# Tuning a minibinder against an Rrf2 family regulator

The target is an Rrf2 family transcriptional regulator from Phycisphaerae: MKVSKRTEYGVRAIVQLARQWPQNFVQSKDLAKKEHLPTKFLESILLALRRGGFLESKIGREGGYKLARPPSEISVGDIIRRLEGRLANREGKMGDNLSLGEVAVFLLNERLTRATNEVLDAVTLEQLVEHVNKASNQQLEMYYI

The starting binder has 63 residues: MPELTEDEVVDALSILFDAASEAKENGDSEELERTKERMREAKERASEDNKEAFQEQIEWFKQ

Co-folded model of the target and the binder:
């Protein structure tokens, strides 16, 4: 499944914030520099995550964003649904005048959405971060010979 | 022309960034330039606070 750049960048940002939780707030410009992302685009993504209850923000020089709750309490499925919006949530009501083929496509999409959500809801942000840390340490060990 | 809402700005930034990224990956210079023109059109419809976000995307894809 190919995710939008918004979702990709949002996941990259929230993983960075989770690795630093519960420590300090991280400014959007510092996240953008670390992950090589456009700053204003990242700010719109971080705002969406804050409005979704995943982040809190603080104004000022020592402000920025951090997770609003522990990574163990945040599902990857919830993050993806927040960032993809209506594309990740295709459980809308069918219209009344669908052709037989359109009904079939709607039912298949509903099944695919359910299966995808079940997989993503089984993974916490904490677990994702642990896997990232392990993979990164293995990559660093290979790089230094 | 109506000003874009905050939600429409967020959607436009995402959709246009994806389209430009794909065009650049494919080496499709003509499609990239068409997408950048759509970014300029969206910028004109954005509030002053949101114009910077579209301008940033335009600059991001000038390389």
């Amino acid at each position: 499944m190919k995710v939008s750049k918004r979702t990709e960048y949002g996941v990259r940002a929230i993983v960075q914030l989770a690795r630093q939780w519960p420590q300090n707030f991280v400014q959007s410009k510092d996240l953008a520099k670390k992950e090589h992302l456009p700053t204003k685009f990242l700010e719109s993504i971080l705002l969406a995550l804050r409005r979704g209850g995943f982040l809190e923000s603080k104004i000022g020089r020592e402000g920025g964003y951090k997770l609003a709750r522990p990574p163990s309490e945040i599902s990857v499925g919830d993050i993806i649904r927040r960032l993809e919006g209506r594309l990740a949530n295709r459980e809308g009501k069918m219209g009344d005048n669908l052709s037989l083929g359109e009904v079939a496509v709607f039912l298949l999409n509903e099944r695919l959405t359910r299966a995808t959500n079940e997989v993503l809801d089984a993974v916490t942000l904490e677990q994702l971060v642990e896997h990232v840390n392990k993979a990164s340490n293995q990559q660093l060990e290979m790089y230094y010979i | 022309m109506p000003e874009l809402t905050e939600d429409e700005v967020v959607d436009a930034l995402s959709i246009l960034f994806d389209a430009a990224s794909e065009a650049k990956e494919n080496g499709d210079s003509e499609e990239l330039e068409r997408t950048k023109e759509r970014m300029r059109e969206a910028k004109e419809r954005a509030s002053e606070d949101n114009k910077e976000a579209f301008q940033e995307q335009i600059e991001w894809f000038k390389q």

The target site mixes basic residues, including Lys5, Arg6, Lys40 and Arg86, with a largely hydrophobic patch formed by Tyr9, Leu37, Pro38 and Phe41. The binder meets it with helices 1 and 3. All structures and binding changes here are computed predictions, not observations. Each design is made from, and compared with, the best so far, called the incumbent.

## 1. F17H

Q: Phe17, on binder helix 1, rests against target Lys5, Tyr9, Pro38 and Phe41. Is predicted binding enhanced by F17H?

A: Yes, enhanced, and F17H is kept. Histidine gives up Pro38, retains the other contacts and hydrogen-bonds to Tyr9. A flat ring with polar atoms plausibly suits this partly polar spot.

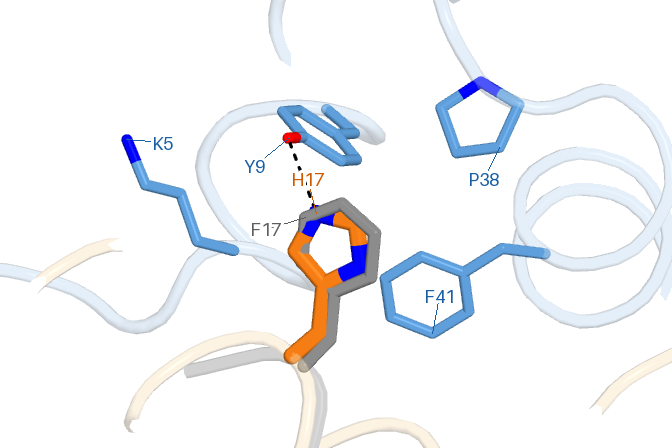
F17H, with the old side chain gray, the new one orange, and target Lys5, Tyr9, Pro38 and Phe41 blue. The close-ups each come from a single predicted structure, whose polar contacts are dashed; the discussion ignores those that don't recur across predictions.

## 2. V10K

Q: Val10, on binder helix 1, grazes target Arg6. In your view, does V10K make the modelled binder stick better?

A: No, it makes predicted binding worse, and the incumbent stays. The lysine lies near target Arg51, so repulsion is a likely cause. Binder Ala53 gains contact with target Lys40, but binder Glu56 loses its hydrogen bond to the backbone of target Phe41.

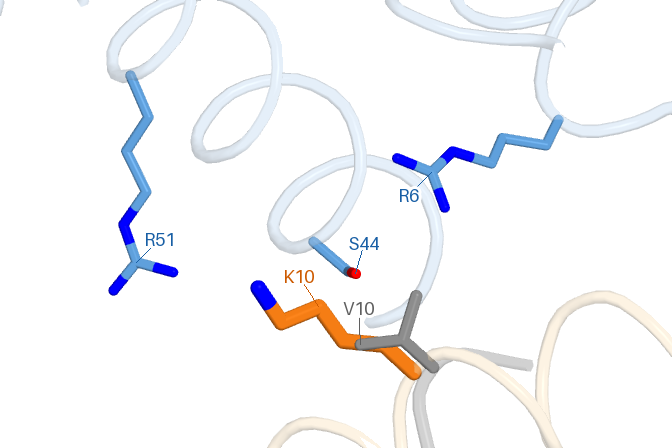
V10K beside target Arg6, Ser44 and Arg51.

## 3. E22D

Q: Glu22, on binder helix 1, has no lasting target contact. Does E22D enhance predicted binding?

A: Yes, it does, and this design becomes the incumbent. Asp22 forms a salt bridge with target Lys2, perhaps because the shorter side chain positions the same charge better.

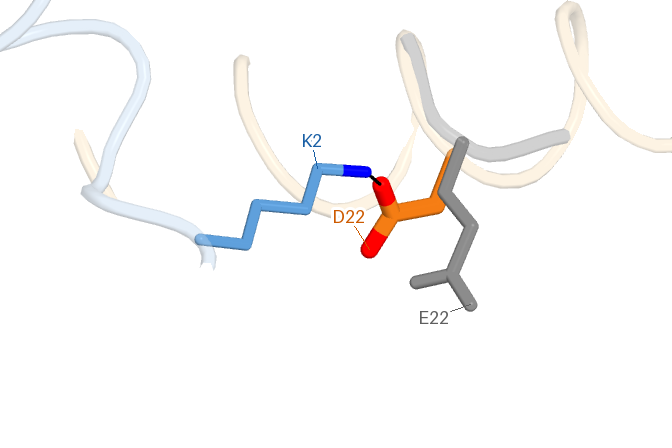
E22D beside target Lys2.

## 4. D18Q+E44A

Q: Asp18, on binder helix 1, touches target Ser4 and Lys5 and hydrogen-bonds to the latter's backbone. Glu44, on binder helix 2, has no regular target partner. Is computed binding enhanced by D18Q+E44A?

A: Yes, enhanced, and both mutations carry forward. Gln18 keeps the Lys5 interactions but leaves Ser4, while Ala44 stays out of contact. Binder Glu25 gains a salt bridge to target Lys5, as binder Ser14 and Asp22 lose target Arg6 and Lys2, respectively. These exchanges do not clearly explain the gain, and neither mutation can be credited alone.

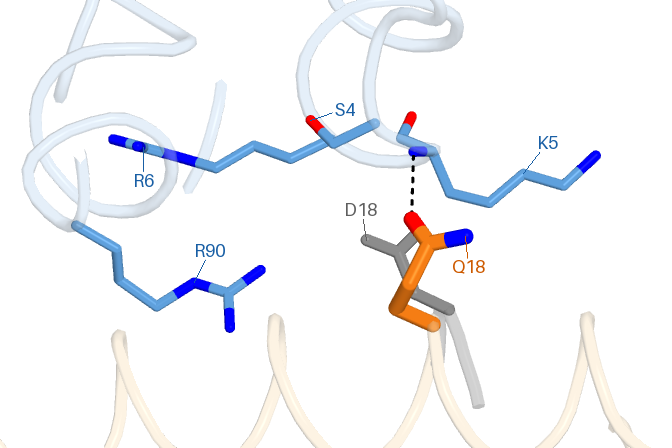
D18Q beside target Ser4, Lys5, Arg6 and Arg90.

## 5. H17L

Q: Binder His17 sits against target Lys5, Tyr9 and Phe41, hydrogen-bonding to the tyrosine. Would you expect H17L to make the binder stick better?

A: No, predicted binding is far worse, so His17 stays. No reliable bound arrangement emerges. Leucine is hydrophobic but branched, and this spot may need a flat ring.

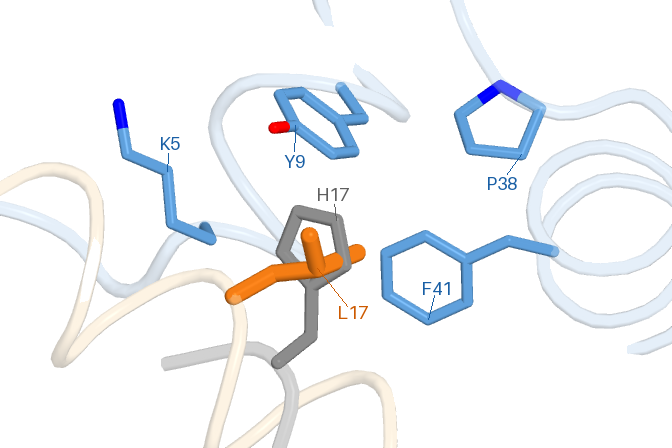
H17L beside target Lys5, Tyr9, Pro38 and Phe41.

## 6. V10A

Q: Binder Val10 now makes no consistent target contact. Does V10A enhance modelled binding?

A: Yes, it does, and V10A is adopted. Alanine only brushes target Ser44 and Arg86, and binder Glu25 loses its bridge to target Lys5. The contacts offer little explanation, though a small, neutral residue may fit more easily here.

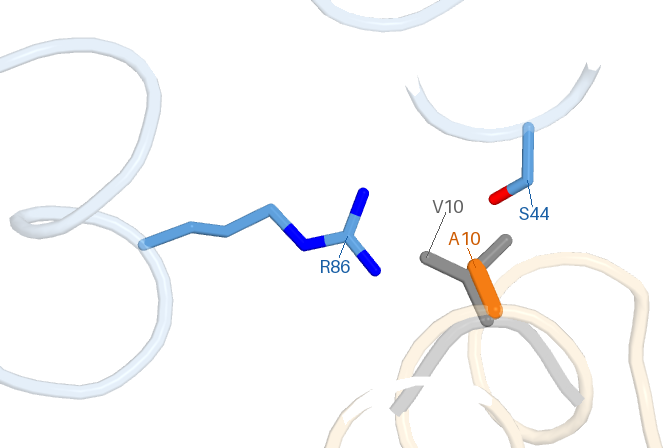
V10A beside target Ser44 and Arg86.

## 7. D7E+Q18F

Q: On binder helix 1, Asp7 forms a salt bridge with target Arg51, while Gln18 touches target Lys5 and hydrogen-bonds to its backbone. Is predicted binding enhanced by D7E+Q18F?

A: No, greatly diminished, and both are dropped. The binder cannot be placed with confidence. Phenylalanine's side chain cannot make that hydrogen bond, and glutamate may overreach the arginine, so either could be responsible.

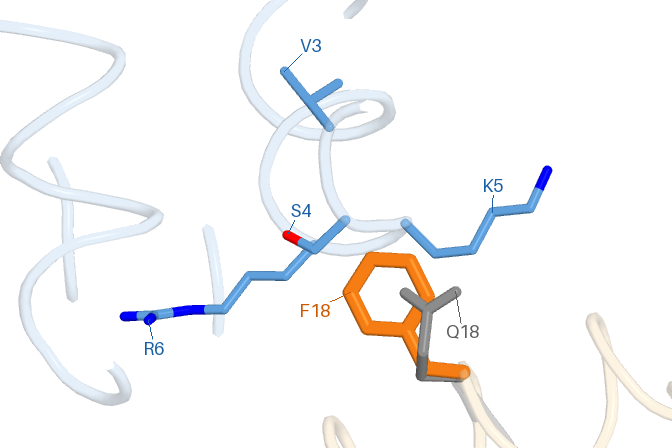
Q18F, overlaid on the incumbent's pose, beside target Val3, Ser4, Lys5 and Arg6.

## 8. D11W

Q: Asp11, on binder helix 1, pairs its charge with target Arg86. Do you expect D11W to make the binder stick better?

A: No, it makes computed binding worse, and Asp11 remains. Tryptophan lies against Arg86, and binder Gln18 picks up target Ser4, but this packing apparently cannot replace the salt bridge.

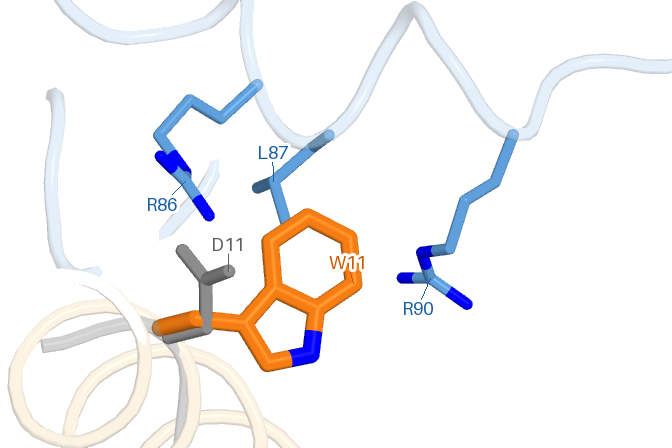
D11W beside target Arg86, Leu87 and Arg90.

## 9. H17F+W60F

Q: Binder His17 contacts target Lys5, Tyr9 and Phe41, while Trp60, on binder helix 3, covers target loop residues His36, Leu37 and Pro38. Does H17F+W60F enhance predicted binding?

A: No, it sharply reduces it, and the incumbent holds. Phe17 trades the Tyr9 hydrogen bond for contact with Pro38, and Phe60 reaches only Pro38. Binder Glu52 loses its salt bridge to target Lys40, and binder Glu56 loses both its packing there and its bond to the Phe41 backbone. Helix 3 seems to loosen, though this design alone cannot tell us which mutation is responsible.

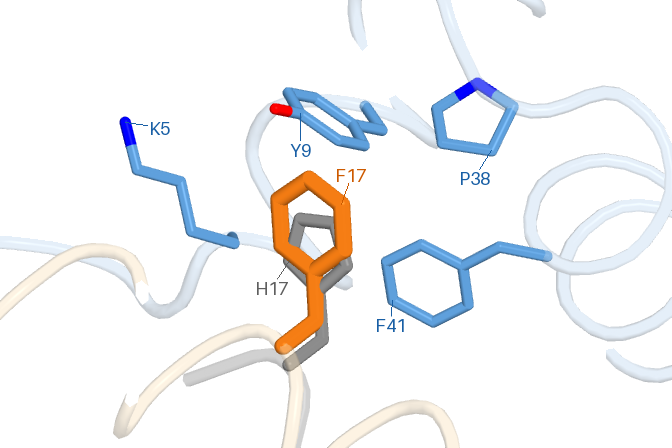
H17F beside target Lys5, Tyr9, Pro38 and Phe41.

## 10. S14E

Q: Ser14, on binder helix 1, now sits against target Phe41. Is modelled binding enhanced by S14E?

A: No, greatly diminished, so serine stays. No dependable complex is predicted. A longer, charged side chain probably fits poorly against the aromatic ring.

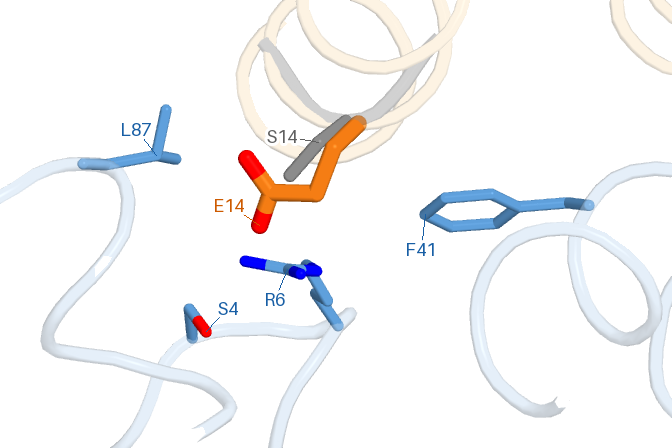
S14E, overlaid on the incumbent's pose, beside target Ser4, Arg6, Phe41 and Leu87.

## 11. A53G

Q: Ala53, on binder helix 3, leans on target Lys40. In your view, does A53G make the modelled binder stick better?

A: No, predicted binding stays roughly where it was, and alanine is retained. Glycine hardly reaches Lys40, suggesting that the methyl group contributes little.

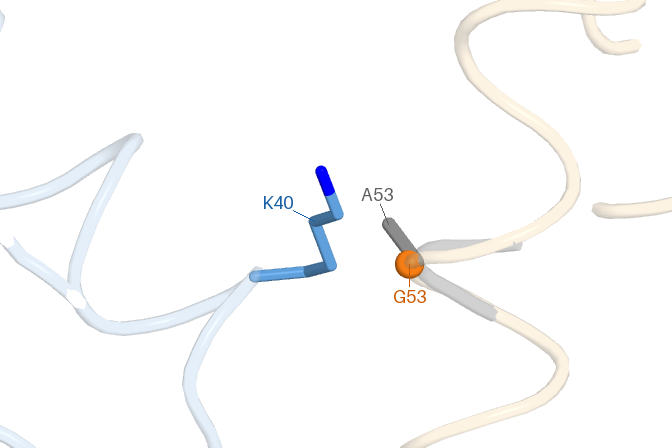
A53G beside target Lys40.

## 12. H17F

Q: Binder His17 still touches target Lys5 and Phe41 and hydrogen-bonds to target Tyr9. Does H17F alone enhance predicted binding?

A: No, it is essentially unaltered, and His17 stays. Phenylalanine again swaps the hydrogen bond for contact with target Pro38. Either ring serves in this background, and the contacts do not explain why histidine did better earlier. The loss in design 9 therefore points to W60F, alone or in combination.

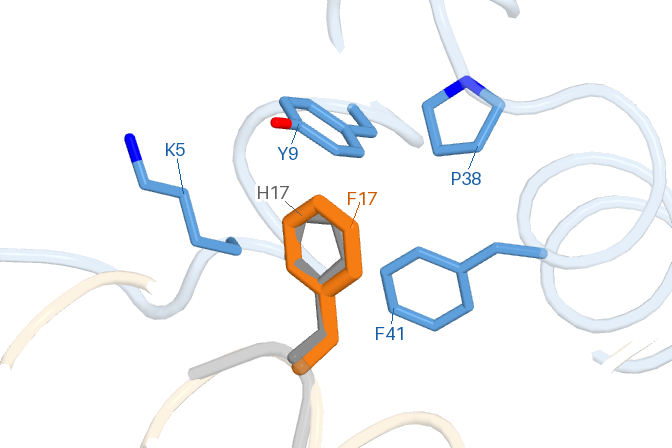
H17F beside target Lys5, Tyr9, Pro38 and Phe41.

## 13. D11W+H17M

Q: Binder Asp11 bridges to target Arg86, and binder His17 nestles among target Lys5, Tyr9 and Phe41. Is computed binding enhanced by D11W+H17M?

A: No, greatly diminished, and neither is kept. The binder finds no convincing placement. D11W alone costs less, so losing the ring at position 17 probably adds to the damage.

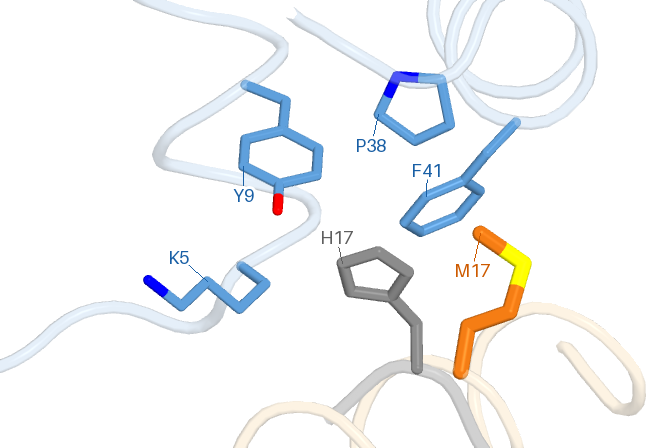
H17M, overlaid on the incumbent's pose, beside target Lys5, Tyr9, Pro38 and Phe41.

## 14. S21A+E56V

Q: Ser21, on binder helix 1, touches target Lys5. Glu56, on binder helix 3, lies against target Pro38, Thr39 and Lys40 and hydrogen-bonds to the backbone of Thr39, Lys40 and Phe41. Would you expect S21A+E56V to make the binder stick better?

A: No, predicted binding is far worse, and the incumbent stands. The bound geometry is uncertain. Glutamate probably caps the exposed amides at the start of a target helix, which valine cannot do, though this design does not separate the mutations.

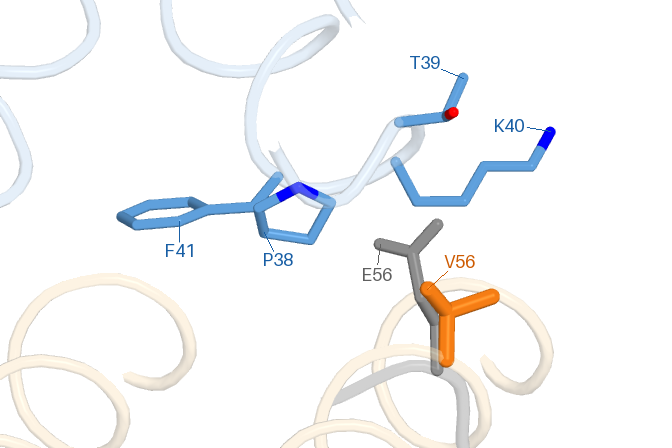
E56V, overlaid on the incumbent's pose, beside target Pro38, Thr39, Lys40 and Phe41.

## 15. L13F

Q: Leu13, on binder helix 1, presses against target Phe41. Does L13F enhance modelled binding?

A: No, it severely reduces it, so leucine remains. There is no trustworthy complex to inspect, but the bulkier ring may crowd Phe41.

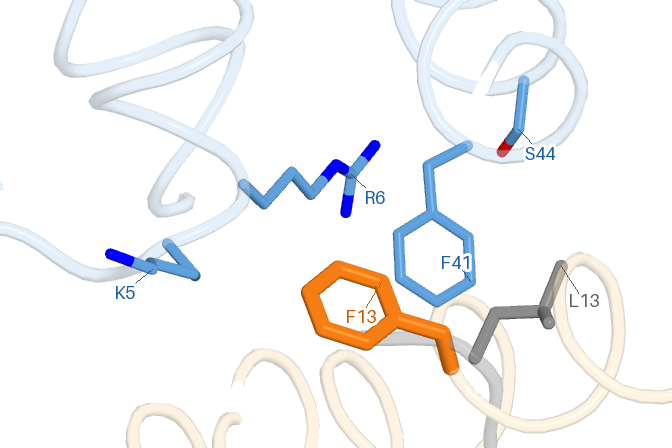
L13F, overlaid on the incumbent's pose, beside target Lys5, Arg6, Phe41 and Ser44.

## 16. S21A

Q: Binder Ser21 rests against target Lys5. Is predicted binding enhanced by S21A alone?

A: No, essentially unaltered, and the incumbent stays. Alanine keeps the contact, so the hydroxyl seems dispensable. This implicates E56V in the loss in design 14.

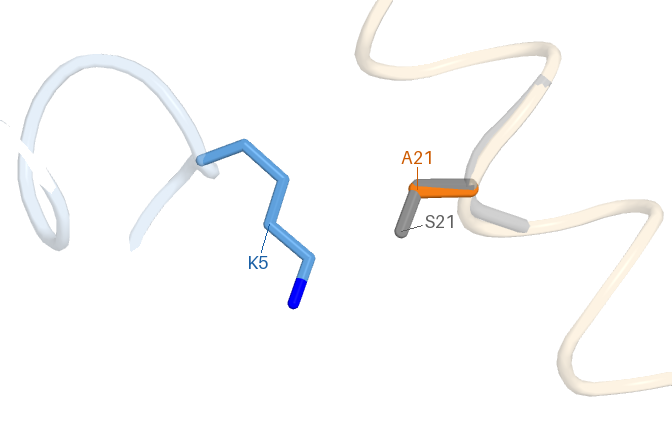
S21A beside target Lys5.

## What this target wants

The best overall is design 6, which carries V10A+F17H+D18Q+E22D+E44A and is predicted to bind far better than the start, with a confidently modelled interface.

Its sequence is: MPELTEDEVADALSILHQAASDAKENGDSEELERTKERMREAKARASEDNKEAFQEQIEWFKQ

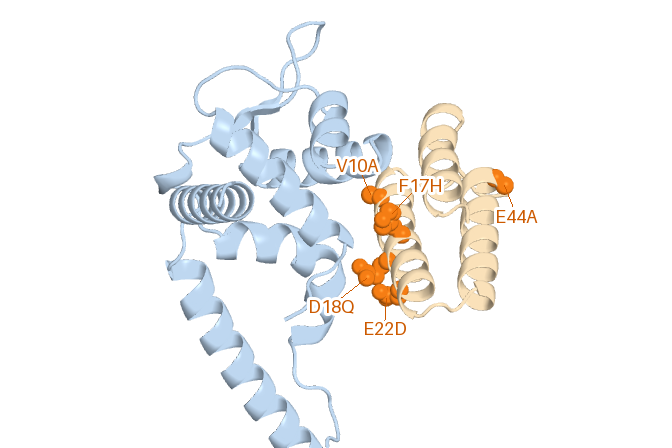
The final complex, with the target pale blue, the binder pale orange and side chains that differ from the start as orange spheres.

On binder helix 1, the predictions favor a flat ring at position 17, either histidine or phenylalanine, with Leu13 and a small Ser14 against target Phe41. Alanine is preferred at position 10, and Gln18 supplies a hydrogen bond to the backbone of target Lys5. Acidic residues flank this core: binder Asp7, Asp11 and Glu25 pair with target Arg51, Arg86 and Lys2, respectively.

On binder helix 3, they favor Glu56 against the target backbone from Thr39 to Phe41 and the broad Trp60 ring over the preceding loop, with binder Glu52 pairing with target Lys40. Binder positions 21 and 53 tolerate trimming.

The predictions argue against positive charge at binder position 10, trading the acid at 11 for bulk, larger residues at 13 or 14, nonaromatic residues at 17, and probably valine at 56 or a smaller ring at 60.